# Mutating a nanobody against a YbaB/EbfC family protein

The target was a YbaB/EbfC DNA-binding family protein from Streptosporangiaceae.

Target sequence: MSVSTDDSDQLRSLSSWLEPEPELRGRVGAVERDPAPGTLGPVTEALQIALGSGGAVAALSGVVVAWLGSRPGDVTVKLVRGEDQIEVSAGRVRSLDAGKLVDLTAEIAKVLEDPDDR

Starting nanobody, numbered sequentially along the chain: QVQLVEYGGGSVQAGGYLRLSCVASGSTFGILAMGWYRQAPGKERELVASITIGGSTNYADSVKGRFTISRDNAKNTVYLQMNSLKPEDTAVYYCAASRVTPGLTPYWGQGTQVTVSS

Co-folded model of the target and the binder:
Amino acid sequence: MSVSTDDSDQLRSLSSWLEPEPELRGRVGAVERDPAPGTLGPVTEALQIALGSGGAVAALSGVVVAWLGSRPGDVTVKLVRGEDQIEVSAGRVRSLDAGKLVDLTAEIAKVLEDPDDR
Amino acid sequence: QVQLVEYGGGSVQAGGYLRLSCVASGSTFGILAMGWYRQAPGKERELVASITIGGSTNYADSVKGRFTISRDNAKNTVYLQMNSLKPEDTAVYYCAASRVTPGLTPYWGQGTQVTVSS
Repeated sequence: MSVSTDDSDQLRSLSSWLEPEPELRGRVGAVERDPAPGTLGPVTEALQIALGSGGAVAALSGVVVAWLGSRPGDVTVKLVRGEDQIEVSAGRVRSLDAGKLVDLTAEIAKVLEDPDDR
Repeated sequence: QVQLVEYGGGSVQAGGYLRLSCVASGSTFGILAMGWYRQAPGKERELVASITIGGSTNYADSVKGRFTISRDNAKNTVYLQMNSLKPEDTAVYYCAASRVTPGLTPYWGQGTQVTVSS
């Protein structure tokens, strides 16, 4: 599955939050695009994440929400798995109380859950 | 694993003040909220105050206007400033953290005693 932001410079920060998670360690890769003529080189445009189980989906969902809540600026994350996708903004996360943050994390996890794993 | 350690408990006279702190360590990425609960002898543990990763706060009615919860983003530390203390605030105060992996799992500190004498 892929994770992207509307501020691609933030993807390195997000990756640094994902990689320490035991369920995600070694499962996060960078997707780069070719540099435009006259630019310094590849730009990270997304993260690719290998999901193996519901534990990885839950860990990803929780870390993305926590990461968004810690952003001082206005950034949006897009999570895509096959035909399923969800977008979540830092502003939305910062406006939620604890109960609603749990609900949002569960919503993300359900969107990313592979129905064929059953 | 998340470990929580409370500091700042003690004895004080009514009308006094105390400041509690709680330091989180371990797998602190993915913590969505932190807070304080208290348990007086013979009573159930009750929420005192909570703060989300995004800074949204919640207080029990019995402490509103007297207690303030805050968070130091750089140190994974939450604080409870307790002003205008009353004998009925006497309890063991527990730090709590909520993390989503797998499901919602609360973590608890060992607790710190607060005693308010009349």

All structures and outcomes here were computed, and none was measured.

## Step 1: P102S

Predicted affinity following P102S turned out lower. The CDR3 proline had only grazed target A58, and the serine variant could not be placed reliably. Proline restricts the backbone, so it may have helped by shaping the loop. The starting design remained the template.

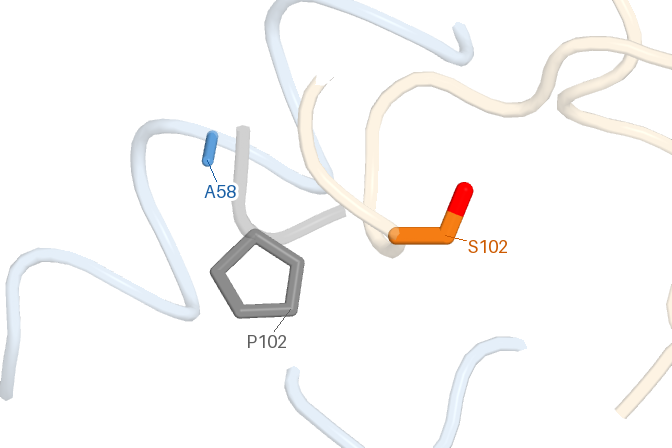
P102S laid onto the earlier pose near target A58, with the old side chain gray, the new one orange and target residues blue. Here and below, any dashes link polar atoms that lie close in one sampled model; the text counts only contacts that most of the models share.

## Step 2: I31L

Modelled binding after I31L was worse than the template's. In CDR1, I31 had just brushed target A66, and leucine left the binding position uncertain. So faint a contact did not explain the loss, though moving the side chain's branch point may have disturbed the loop.

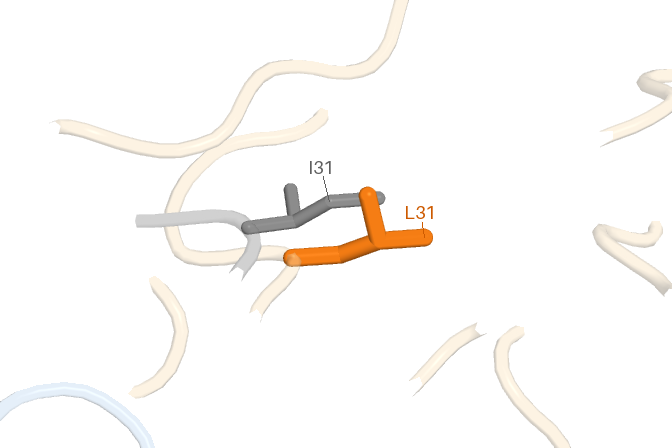
I31L, with no target residue close enough to be drawn.

## Step 3: L32I/S56N/S98L/T101G

Relative to the template, L32I/S56N/S98L/T101G made the predicted interaction stronger. In CDR1, isoleucine at 32 kept the contacts with target A66 and L101 and exchanged V65 for V102. In CDR3, S98 had lacked a steady partner, whereas leucine also packed against target V102, a natural match of nonpolar groups.

In CDR2, S56 had skimmed target L96 and D97. The longer asparagine rested on L96 and hydrogen-bonded to the backbone of target R94, S95 and L96. At binder position 101, threonine had grazed target A58, and glycine lay lightly against G55, A58 and A59. The added packing and hydrogen bonds plausibly helped, but no mutation could be credited alone. This variant became the template.

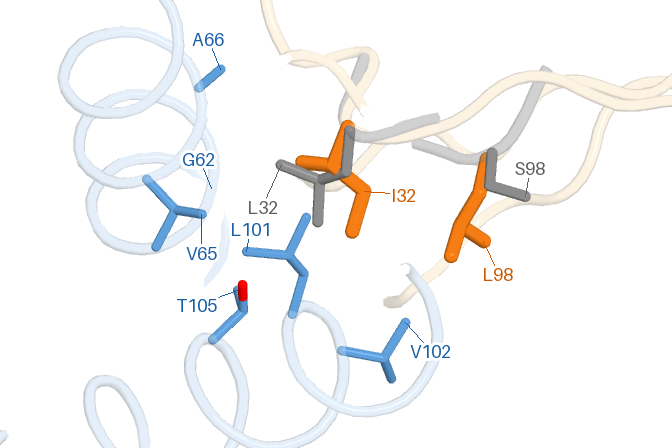
L32I and S98L beside target V65, A66, L101 and V102.

## Step 4: F29V/P102K

In this model, F29V/P102K appeared to leave the nanobody worse at binding. F29 had lain against target W17, and P102 in the new template against target E23. The variant had no dependable pose. Valine removed an aromatic partner for the tryptophan, while lysine, although opposite in charge to E23, gave up proline's rigidity. Either could have mattered.

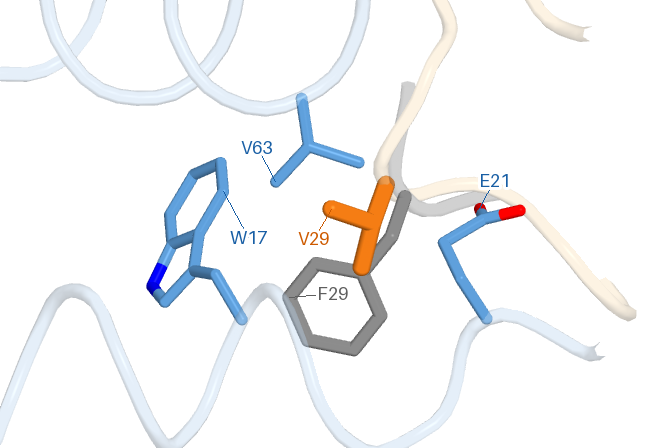
F29V with target W17, E21 and V63.

## Step 5: I31T/N56G/R99V/P102S

The complex bearing I31T/N56G/R99V/P102S was predicted to be far looser than the template's, and its geometry was unresolved. Valine could not replace the salt bridge from R99 to target E21, and glycine lacked the amide with which N56 had bonded to the target backbone. The mutations also altered I31, near target A66, and P102, against target E23. Several losses probably added up.

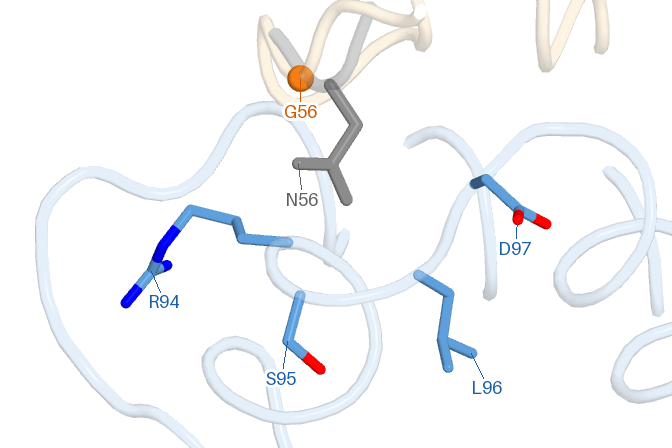
N56G beside target R94, S95, L96 and D97.

## Step 6: F29L/V100L

Computed affinity following F29L/V100L came out lower. F29 had packed against target W17, and V100 against target G62 and T105. No convincing arrangement emerged for the leucines. Both positions stayed hydrophobic, which suggested that shape also mattered at one or both.

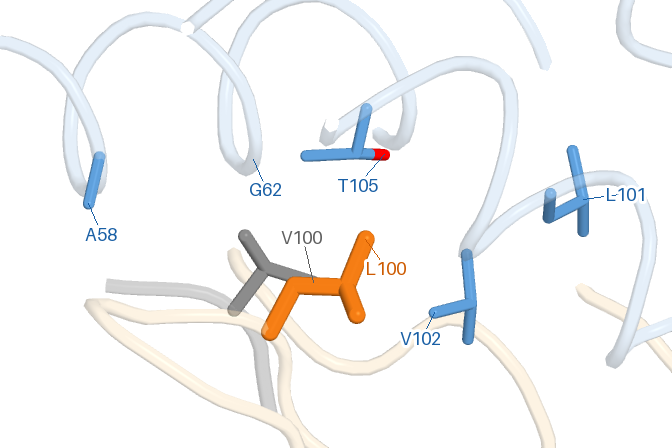
V100L among target A58, G62, V102 and T105.

## Step 7: F29L/T52F/N56R/V100F

Predicted binding after F29L/T52F/N56R/V100F was much worse than the template's, with no trustworthy pose. The ring facing target W17 was again removed. Larger side chains replaced T52, which had fitted against target D97, A98 and L101, the hydrogen-bonding N56, and V100 on target G62 and T105. Crowding in CDR2 was one possible cause, but the effects could not be separated.

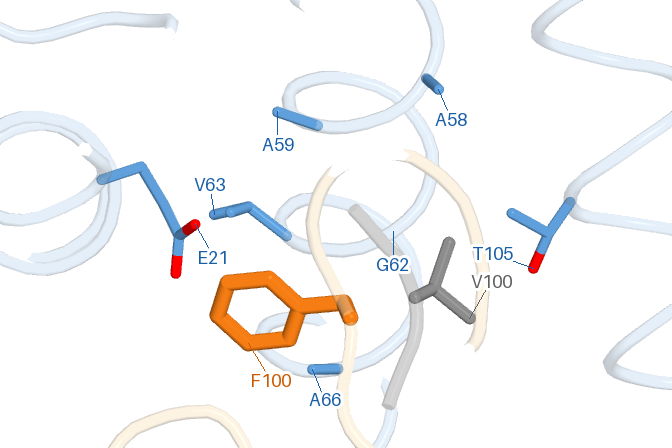
V100F near target A58, A59, G62 and T105.

## Step 8: T28S

Relative to the template, T28S weakened the modelled interaction. T28 in CDR1 had no consistent target contact, and the variant's placement was uncertain. The contacts offered no explanation, so losing the methyl group may have acted through the loop's conformation.

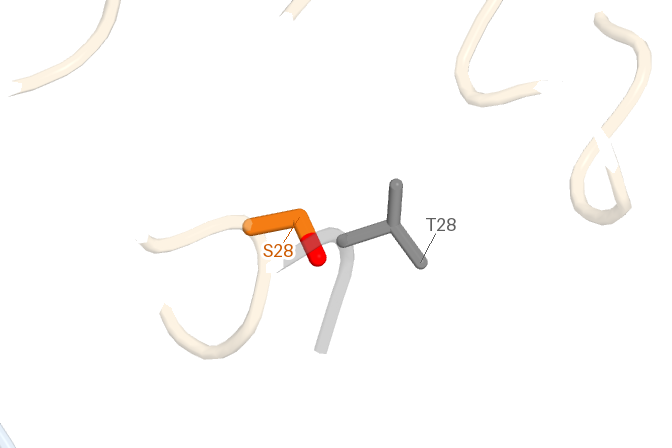
T28S, with no target residue near enough to show.

## Step 9: I53Q/N56L/L98V/P102Q

In this model, I53Q/N56L/L98V/P102Q appeared to leave the nanobody far worse at binding, and it found no reliable position. Glutamine put a polar group where I53 had covered target A66 and G69, while leucine could not make the side-chain hydrogen bonds of N56. Valine shortened the residue reaching target V102, and the proline against target E23 was gone. Any of these could have contributed.

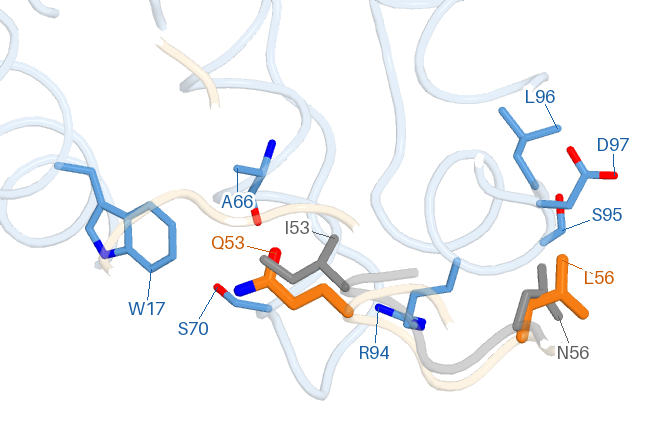
N56L and I53Q with target A66, S70 and R94 through D97.

## Step 10: G54A/G101R

The complex bearing G54A/G101R was likely looser than the template's in the prediction. G54 had lightly touched target G69 and R94, and G101 had skimmed target G55, A58 and A59. The variant could not be positioned with confidence. Glycine permits close approach and unusual backbone turns, which one or both sites may have needed.

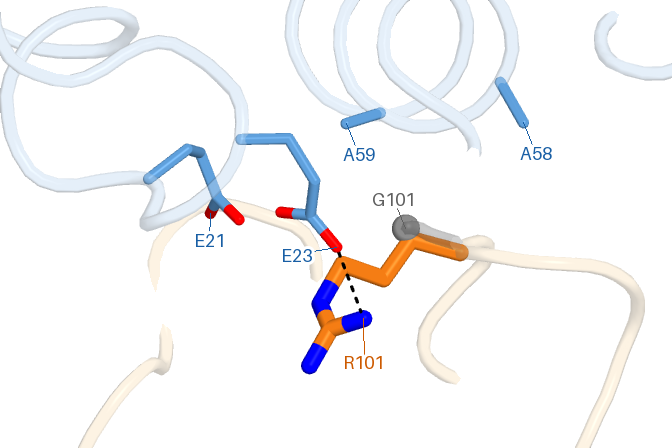
G101R near target E21, E23, A58 and A59.

## Step 11: G54D

Predicted affinity following G54D turned out far lower, and the pose was ill defined. Aspartate might have paired with target R94, which the glycine had grazed, but no such benefit appeared. This single mutation suggested that the CDR2 site had little room for a charged side chain or relied on glycine's backbone freedom.

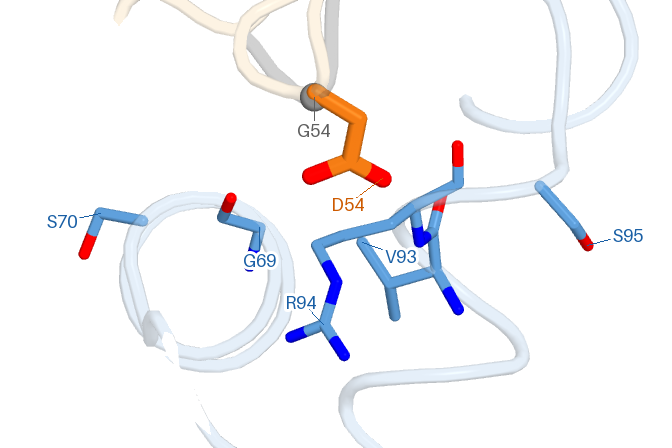
G54D laid onto the earlier pose, near target G69, S70 and R94.

## Step 12: T28I

Modelled binding after T28I was better than the template's. Neither residue touched the target steadily. Elsewhere, I53 gained contact with target S70 and P102 with target A59, while N56 lost its hydrogen bond to the backbone of target L96. Since serine had done worse here, a larger, more hydrophobic side chain may have helped indirectly by settling CDR1. T28I entered the template.

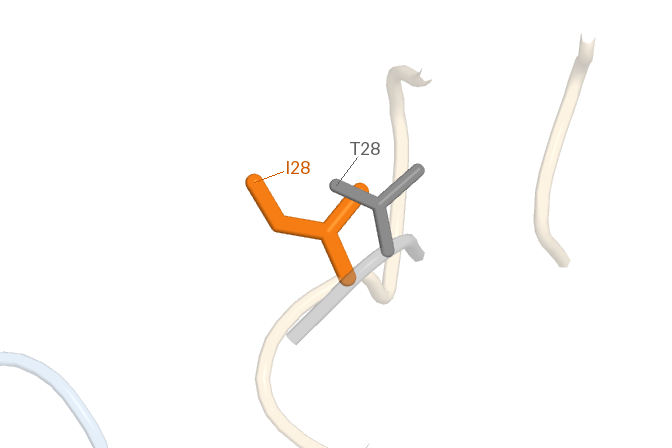
T28I, with no target residue within drawing range.

## Step 13: V100Y/P106R

Relative to the template, V100Y/P106R strengthened the predicted interaction. Tyrosine kept valine's contacts with target G62 and T105 and extended to A58 and A106. Such small residues leave a shallow helical surface that a flat ring can cover. Binder position 106 had no steady contact as either proline or arginine.

G101 also gained a backbone-to-backbone hydrogen bond with target A59, and I32 packed against target V102, although P102 lost its contact with A59. The contacts pointed to tyrosine, but it was never tested alone, and leucine and phenylalanine had appeared here in unsuccessful combinations. Both mutations were carried forward.

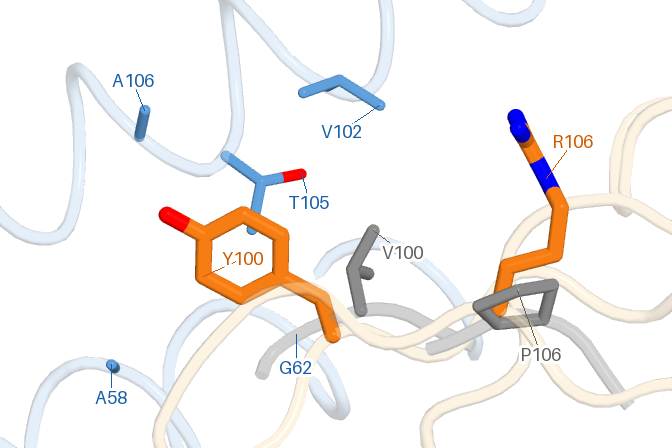
V100Y and P106R with target A58, G62, T105 and A106.

## Step 14: I53S/G54S

In this model, I53S/G54S appeared to leave the nanobody worse at binding. I53 had covered target A66, G69 and S70, whereas serine held no steady contact. S54 pressed against target R94, and the pose shifted.

Binder I32 picked up target A66, N56 bonded to the backbone of S95, and N58 met D97. In exchange, binder F29 lost target P20, I32 lost V102, and N56 lost D97. The new contacts apparently could not make up for the lost packing.

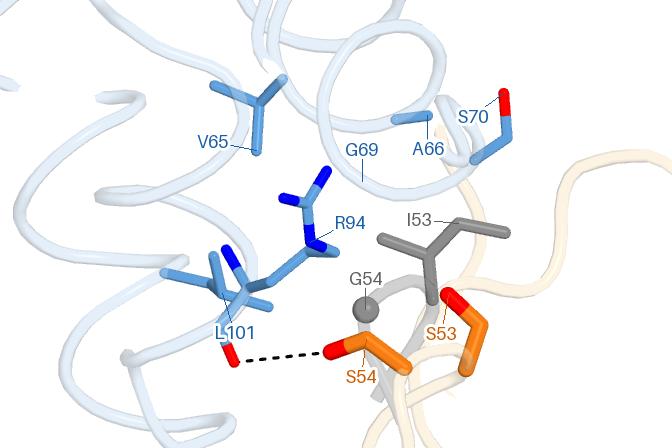
I53S and G54S near target A66, G69, S70 and R94.

## Step 15: I53T/P102L

The modelled complex bearing I53T/P102L was likely looser than the template's. Threonine, like serine, failed to hold the contacts of I53. Leucine at 102 kept target E23 and added G55, and I32 gained target A66. However, Y100 lost target A106 and G101 lost its hydrogen bond to target A59, suggesting that CDR3 sat less well without its proline.

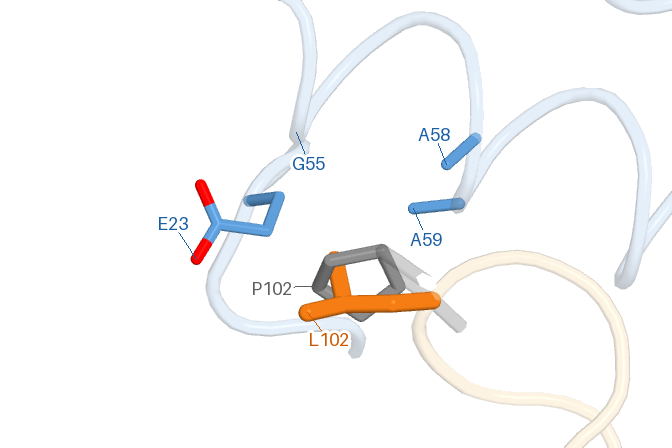
P102L with target E23, G55, A58 and A59.

## Step 16: N56S/Y100N

Computed affinity following N56S/Y100N came out far lower. N56 had packed against target L96 and D97, which serine only brushed. Asparagine at 100 touched and hydrogen-bonded to target T105, but gave up the ring's contacts with A58, G62 and A106. The bond from G101 to target A59 also vanished. One new hydrogen bond seemed a poor exchange for so much surface.

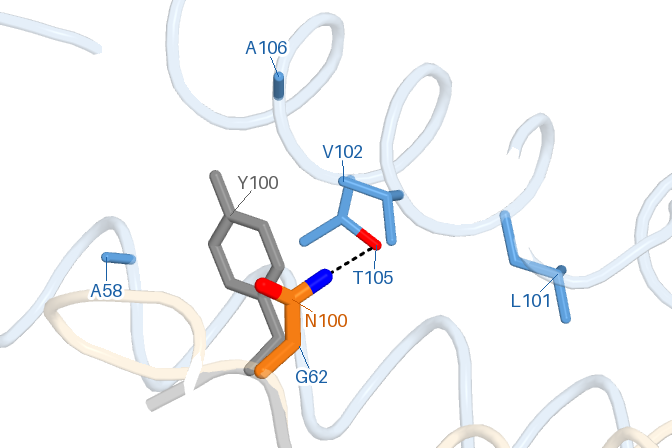
Y100N among target A58, G62, T105 and A106.

## What this target wants

The best design came from step 13 and carried T28I/L32I/S56N/S98L/V100Y/T101G/P106R. It was predicted to bind far better than the starting nanobody, with moderate confidence in its interface.

Final sequence: QVQLVEYGGGSVQAGGYLRLSCVASGSIFGIIAMGWYRQAPGKERELVASITIGGNTNYADSVKGRFTISRDNAKNTVYLQMNSLKPEDTAVYYCAALRYGPGLTRYWGQGTQVTVSS

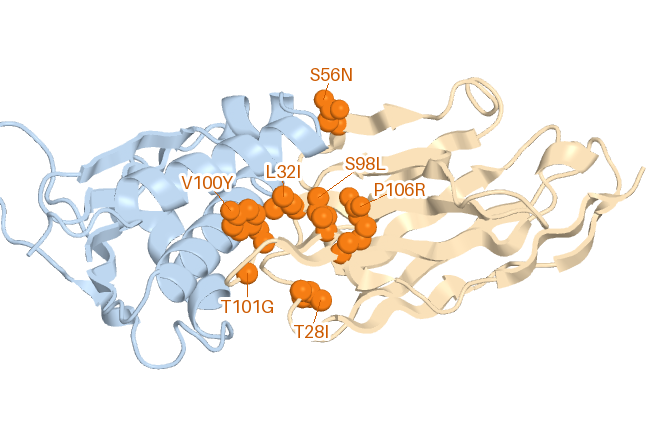
The final complex, with the target pale blue, the binder pale orange and side chains that differ from the start as orange spheres.

The predictions favored nonpolar cover for the target's helices. Aromatic F29 lay on target W17 and P20, and Y100 spanned target A58, G62, T105 and A106. Among the aliphatic residues, I32 met target L101 and V102, I53 met target A66, G69 and S70, and L104 met target V102. L98 was also retained, though it was not among the main final contacts.

Polar residues suited the target's loops. R99 formed a salt bridge with target E21, N56 lay against target L96 and D97, and compact T52 fitted beside target D97, A98 and L101. Backbone shape also seemed to count, with glycine favored at binder position 54, G101 bonding to target A59, and P102 resting on target E23. Isoleucine was preferred at binder positions 28 and 31 despite little or no contact.

The clearest changes to avoid, each tested alone, were G54D, P102S, I31L and T28S. With less certainty, because the mutations came in groups, the predictions also disfavored removing the ring at binder position 29, placing polar residues at 53, replacing N56 or R99, and trading Y100 for a small polar side chain.